# Mutations in a minibinder against a Spirosoma PIN domain-containing protein

The target is a PIN domain-containing protein from Spirosoma.

Target sequence: MIYFDTDVLVHYFVAYAPVQHQQSKVIVGQAMTDGQFYVSQLSMQELAHTMGKFNQPAPLVEEAMNILRSISPVNYNLSHFERAMQLATRTGFSSINDCLHTALAESQGCAEIITYNRKQFDIIKSLTTLKVTILKVDEVELK

Starting binder sequence: MSELEQHTKDVLEELLEYKEYFSEQDVEDIKAVIKEVEGNEGPELDVNLLVTVKGQEFKLPVDIGPGSDDQMEFDIADYFLKLVKERIAAQ

Predicted structure:
Amino acid sequence: MIYFDTDVLVHYFVAYAPVQHQQSKVIVGQAMTDGQFYVSQLSMQELAHTMGKFNQPAPLVEEAMNILRSISPVNYNLSHFERAMQLATRTGFSSINDCLHTALAESQGCAEIITYNRKQFDIIKSLTTLKVTILKVDEVELK
Amino acid sequence: MSELEQHTKDVLEELLEYKEYFSEQDVEDIKAVIKEVEGNEGPELDVNLLVTVKGQEFKLPVDIGPGSDDQMEFDIADYFLKLVKERIAAQ
Repeated sequence: MIYFDTDVLVHYFVAYAPVQHQQSKVIVGQAMTDGQFYVSQLSMQELAHTMGKFNQPAPLVEEAMNILRSISPVNYNLSHFERAMQLATRTGFSSINDCLHTALAESQGCAEIITYNRKQFDIIKSLTTLKVTILKVDEVELK
Repeated sequence: MSELEQHTKDVLEELLEYKEYFSEQDVEDIKAVIKEVEGNEGPELDVNLLVTVKGQEFKLPVDIGPGSDDQMEFDIADYFLKLVKERIAAQ
């Protein structure tokens, strides 16, 4: 199972950055086809909020929620939050939600987390056994 | 003023170049949010702008503070401006 950070989901559902939109469509789409796609109810909450901030109409938000709902995502509990607090002592507490995503991915037995967020996940990757994949746009073209 | 505050102000000032497409109240609201951004001395600012162009509503949430994702807030403001300009140009 691959856990997708919410910023990847935003790029998947909202085409405000065409290159990242196309990249996320390929990566998330392949994970869905392979039965490897995972997210949490925290992901649903964050995606709905952010799609609202991007002026997305209600039918599109509802469609996104139906897609995420289909994989039966779990909610976090106090144990996830305690793990997130441990991570946040290293990342800073302003990134507590990234730490919660990591705790949820760990508890669900995910092999990998995929994100665009280098700043926080460069720190998190040294603190978890998860494979952390930080997506890049410009480096893919040059290398 | 932070880079996010400056960018938000720049977006709203560009929006005022299209003032003919907004109601007088919406123009005043845009100007009021610019002043709030300029005058913000606190660690956070949370203000919403709502404008209407050709019967369609657009909302810009100005969410600046210790927990904000600055890159995403840049992108939200840019996308807001893009959508408004597309609506202005539509038939």

All structures and binding effects are predictions from computer-modelled interfaces, not measurements.

## 1. I to D at position 76

Mutating the binder from I to D at position 76 is predicted to make it bind far worse than the starting design. In helix 3, I76 rests against target K53 and F54, whereas the mutant has no reliable pose. A charged carboxylate is probably a poor substitute for hydrocarbon against an aromatic ring and the stem of a lysine.

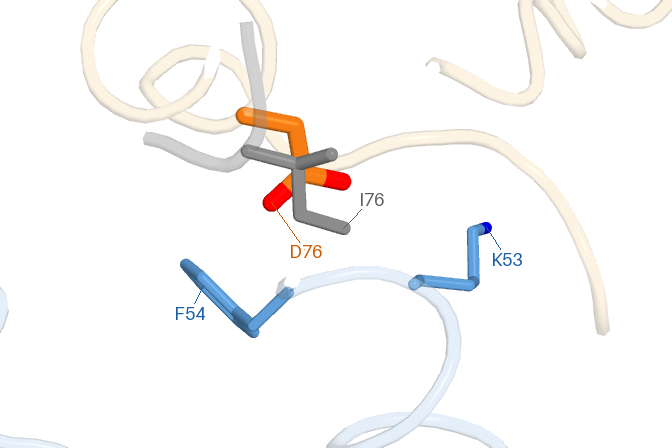
I to D at position 76, overlaid on the earlier pose, with the old side chain gray, the new one orange and target K53 and F54 blue. Throughout, dashed lines are the polar contacts of just the one model drawn; only those that persist from model to model count as bonds in the text.

## 2. P to W at position 66

P to W at position 66 gives what is predicted to be a much poorer binder than the best design so far. The loop residue P66 only grazes target S94, and the mutant cannot be placed with confidence. The loop may need proline's rigidity or lack room for an indole.

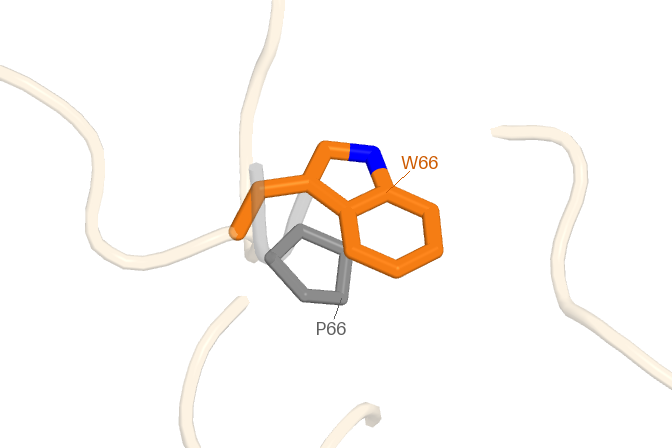
P to W at position 66, with no target residue near enough to show.

## 3. D to R at position 75

Consider D to R at position 75. Relative to the best design so far, predicted affinity is lowered. D75, in helix 3, lies against target Y16 and F54. The mutant's pose is uncertain, so the longer side chain and the reversed charge are both possible causes.

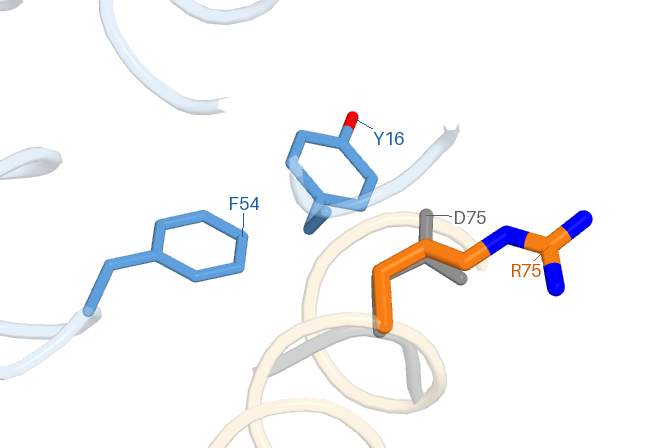
D to R at position 75, with target Y16 and F54.

## 4. K to L at position 59

Changing K to L at position 59 is predicted to weaken binding greatly. K59, in strand 2, hydrogen-bonds through its backbone to target N55, and the mutant has no dependable pose. Leucine has the same backbone groups, so this contact alone does not explain the loss.

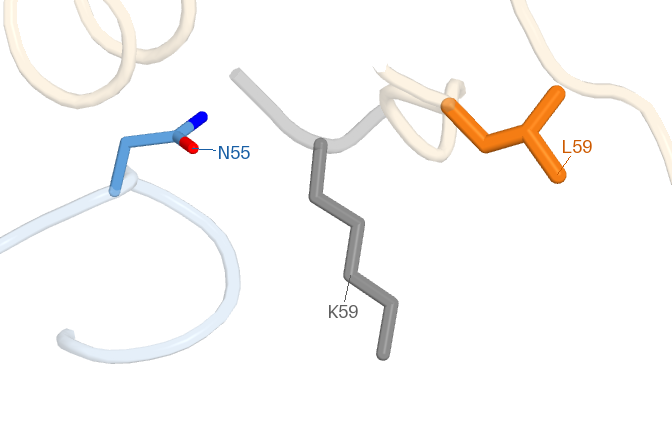
K to L at position 59, overlaid on the earlier pose, with target N55.

## 5. K to Q at position 59

K to Q at position 59 yields a much poorer predicted binder than the best design so far. Glutamine is polar but uncharged, and again no trustworthy pose emerges to show what becomes of the bond to target N55. Polarity alone apparently cannot replace lysine.

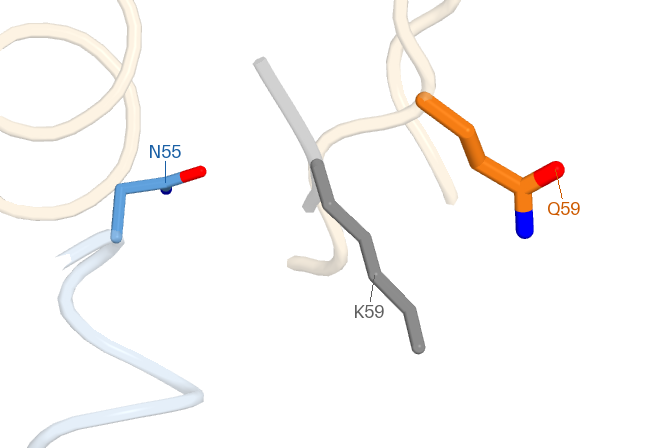
K to Q at position 59, overlaid on the earlier pose, with target N55.

## 6. K to R at position 59

Consider K to R at position 59. Predicted affinity falls far below that of the best design so far. Arginine keeps the positive charge, yet this pose is also unreliable. The position seems to prefer lysine specifically, for reasons its backbone bond to target N55 does not reveal.

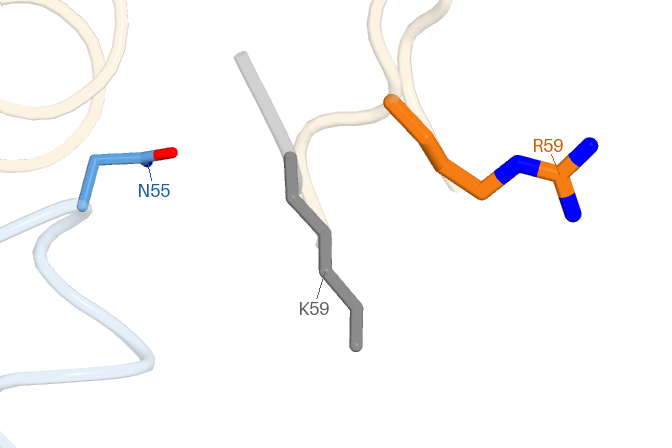
K to R at position 59, overlaid on the earlier pose, with target N55.

## 7. P to M at position 61

Mutating P to M at position 61 is predicted to make the binder bind far better. Both residues pack against target K53 from strand 2, and binder M72 now also reaches target V10. Flexible methionine may fit the lysine's hydrocarbon stem better, and removing proline may regularize the strand. This mutation is carried forward.

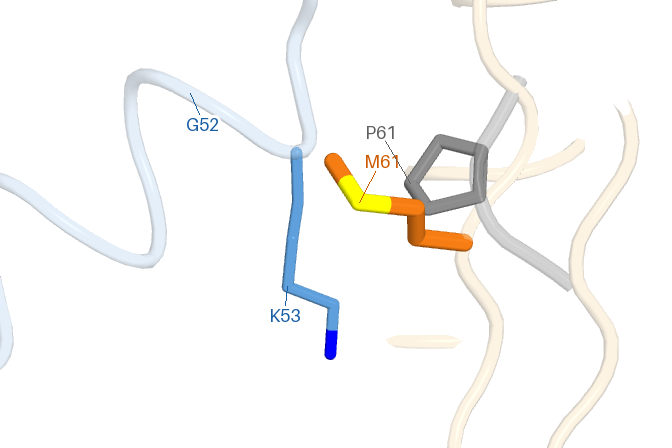
P to M at position 61, with target G52 and K53.

## 8. D to E at position 63

D to E at position 63 gives a far poorer predicted binder than the best design so far. D63, in strand 2, forms a salt bridge with target K53, while the mutant has no convincing pose. Glutamate retains the charge and adds only a methylene, leaving the size of the drop unexplained.

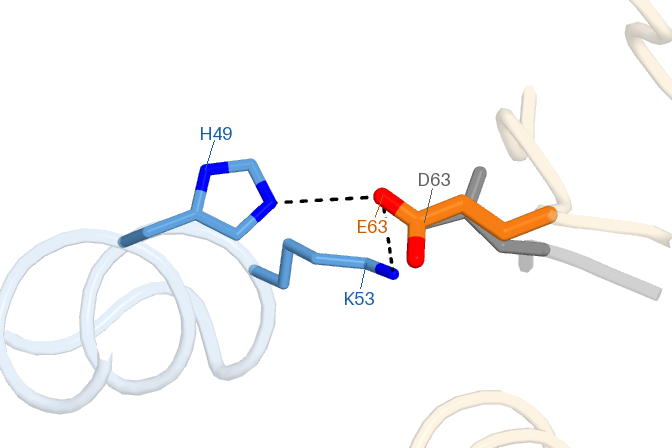
D to E at position 63, with target H49 and K53.

## 9. D to S at position 69

Consider D to S at position 69. Against the best design so far, predicted affinity is reduced. The loop residue D69 touches target N117 and sits near the like-charged target D7, whereas serine makes no lasting contact. Losing the packing, or aspartate's influence on loop shape, may outweigh any relief from repulsion.

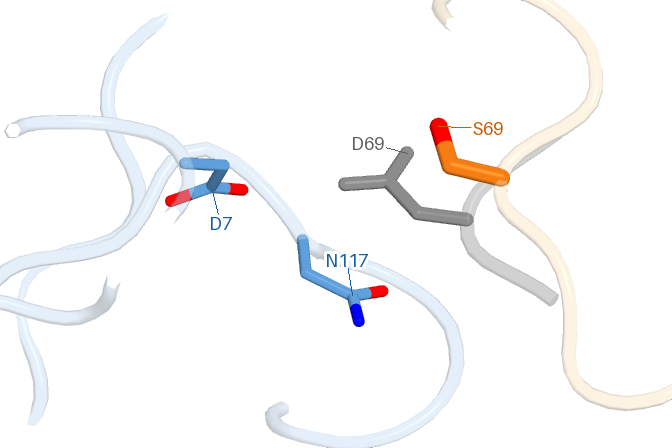
D to S at position 69, with target D7 and N117.

## 10. E to H at position 73

Changing E to H at position 73 is expected to weaken binding. In helix 3, the salt bridge from E73 to target K53 becomes a hydrogen bond from histidine. A largely neutral partner probably holds the lysine less well than a carboxylate does.

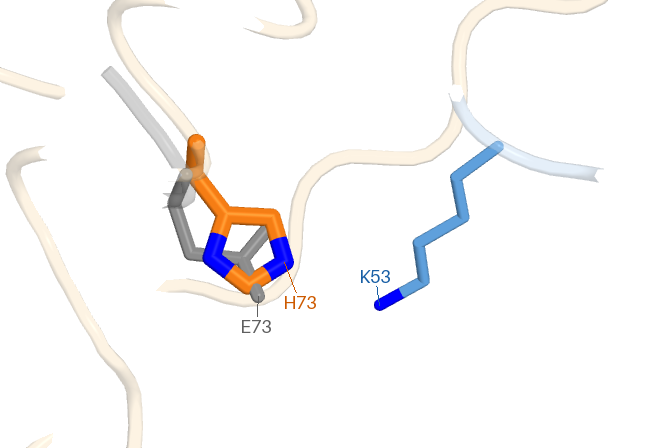
E to H at position 73, with target K53.

## 11. I to Y at position 76

I to Y at position 76 produces a much poorer predicted binder than the best design so far. Tyrosine still contacts target K53 and F54 and adds T50, while binder M61 gains a backbone hydrogen bond to K53. However, binder M72 loses target D7 and V10, and binder D69 moves away from D7. The bulky ring may shift the binder, disrupting neighboring packing.

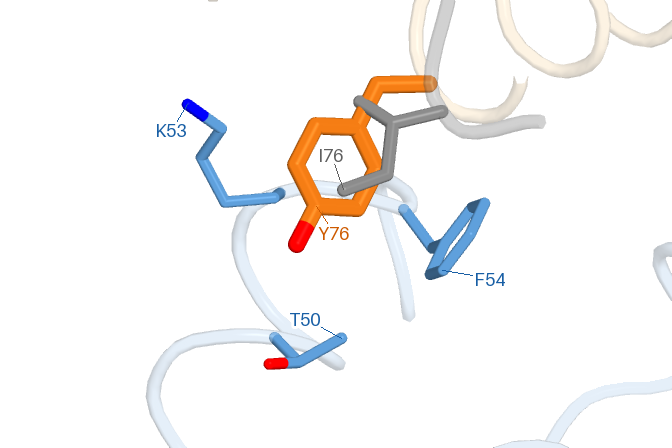
I to Y at position 76, with target T50, K53 and F54.

## 12. E to K at position 73

Consider E to K at position 73. Predicted affinity is lower than for the best design so far. The salt bridge to target K53 disappears, the new lysine finds no stable partner, and binder D69 no longer lies near target D7. Together with the histidine result, this suggests that position 73 needs a negative charge.

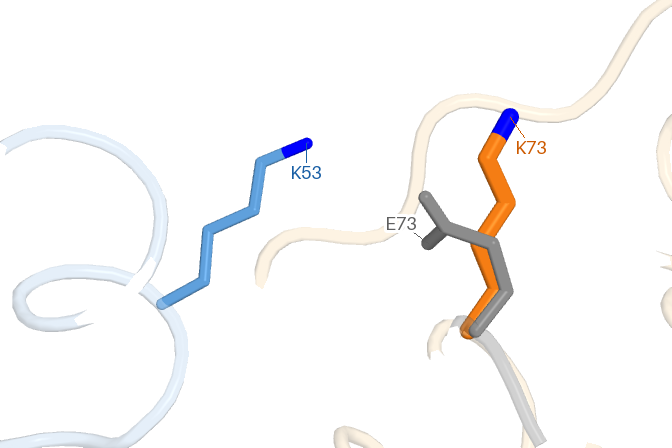
E to K at position 73, with target K53.

## 13. L to M at position 83

Mutating L to M at position 83 is predicted to leave binding about the same. L83, in helix 3, leans on target N55, while methionine has no persistent contact. This packing therefore seems to contribute little, and leucine is retained.

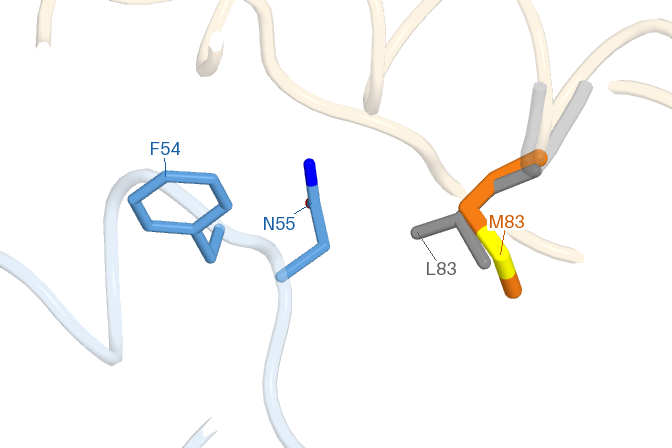
L to M at position 83, with target F54 and N55.

## 14. I to R at position 76

I to R at position 76 gives a far poorer predicted binder than the best design so far. Arginine still packs against target K53 and F54 but brings a positive charge close to K53. Binder Y79 gains contact with target V14, yet binder E73 loses its salt bridge and binder M72 loses target V10. All three substitutions here are consistent with a need for a compact, nonpolar side chain.

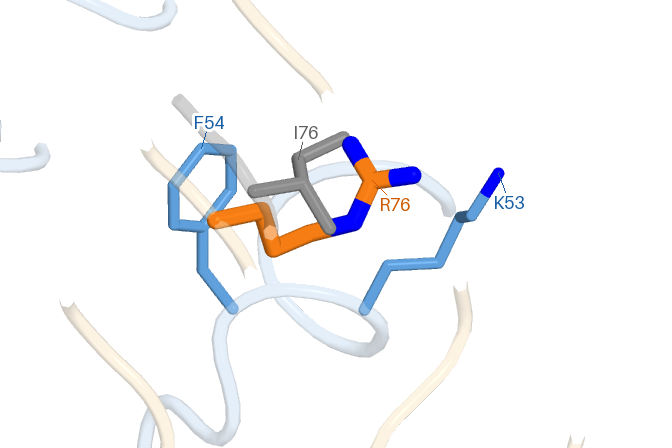
I to R at position 76, with target K53 and F54.

## 15. G to N at position 67

Consider G to N at position 67. Relative to the best design so far, predicted affinity drops. In the loop, G67 makes backbone hydrogen bonds to target S94 and Q120, whereas asparagine merely rests against S94. Binder M72 also loses target V10, and binder D69 leaves the vicinity of target D7. Glycine probably permits the backbone geometry that these bonds require.

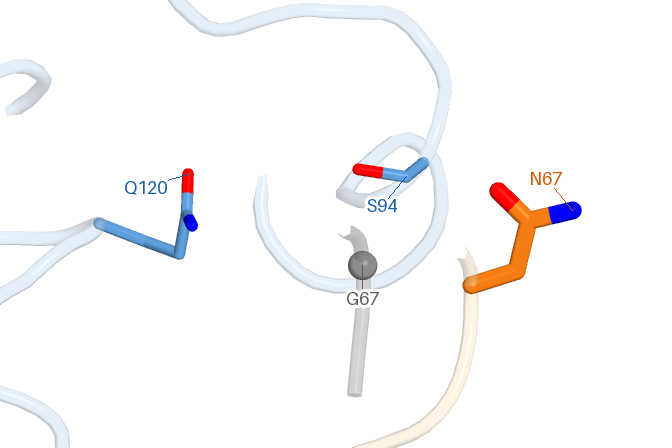
G to N at position 67, with target S94 and Q120.

## 16. F to R at position 74

Changing F to R at position 74 is predicted to improve binding. Neither side chain in this helix 3 position maintains contact with the target, so the contacts do not account for the gain. Arginine might suit the binder's own helix or surface better. This mutation is carried forward alongside M61.

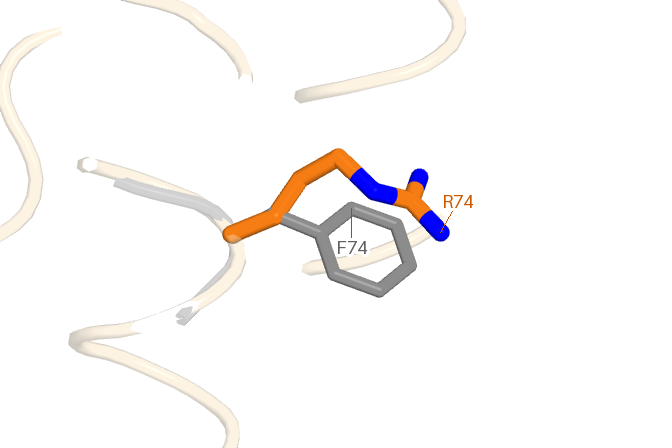
F to R at position 74, with no target residue near enough to show.

## 17. K to E at position 35

K to E at position 35 gives a binder predicted to be on par with the best design so far. This helix 2 position has no consistent target contact with either residue, which plausibly explains why charge reversal is tolerated. Lysine is retained.

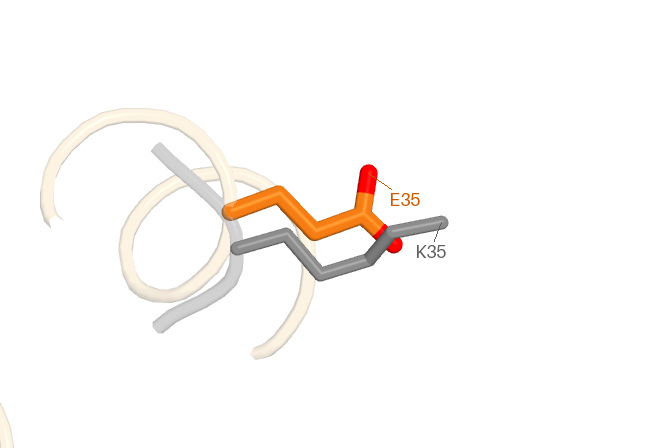
K to E at position 35, with no target residue near enough to show.

## 18. D to S at position 63

Consider D to S at position 63. Predicted affinity is about level with that of the best design so far. A hydrogen bond replaces the salt bridge to target K53, and binder S68 loses its backbone bond to target Q120. The charge here appears dispensable, perhaps because binder E73 also pairs with K53. Aspartate is retained.

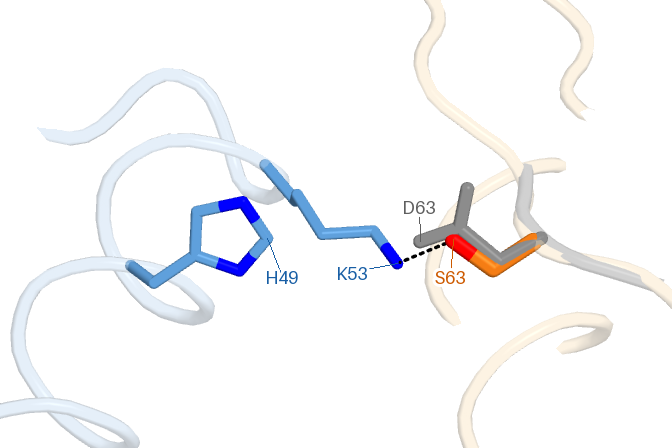
D to S at position 63, with target H49 and K53.

## 19. D to E at position 63

Mutating D to E at position 63, now with R74 present, is predicted to leave binding essentially unchanged. Glutamate preserves the salt bridge to target K53, but the mutation is not carried forward. The same change caused a large predicted loss in design 8, where the binder had F74. That result may reflect the different background or an uncertain pose, rather than a general intolerance of glutamate.

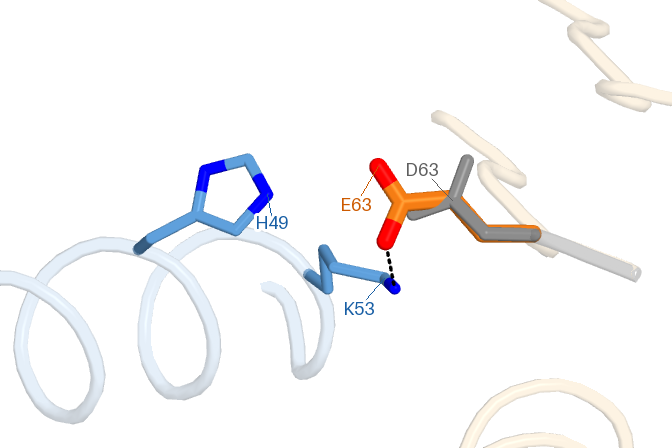
D to E at position 63, with target H49 and K53.

## Final design and target preferences

The best design overall is design 16, combining P to M at position 61 with F to R at position 74. It is predicted to bind far better than the starting design, with a confidently modelled interface.

Final binder sequence: MSELEQHTKDVLEELLEYKEYFSEQDVEDIKAVIKEVEGNEGPELDVNLLVTVKGQEFKLMVDIGPGSDDQMERDIADYFLKLVKERIAAQ

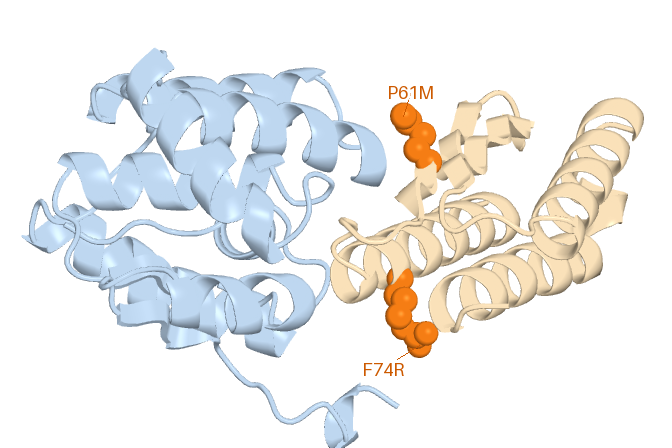
The final complex, with the target pale blue, the binder pale orange and side chains that differ from the start as orange spheres.

The predictions favor surrounding target K53 with both nonpolar packing and polar partners. Binder M61 and I76 supply the packing, E73 supplies an acid, and position 63 accepts D, S or E in the final background. Along helix 3, binder M72 covers target D7, V10, T50 and F54, while binder D75 and Y79 meet target Y16 and F54, with D75 also hydrogen-bonding to Y16.

They also favor preserving the binder loop from G65 to S68, whose backbone bonds to target S94, K119 and Q120. Beside it, binder D69 touches target N117 and binder D70 forms a salt bridge with target K119. Lysine is preferred at binder position 59, and arginine over phenylalanine at 74, although the contacts explain neither preference.

The changes to avoid, according to the predictions, are charged or bulky residues at binder position 76, loss of the acids at 69, 73 or 75, and larger side chains in place of P66 or G67.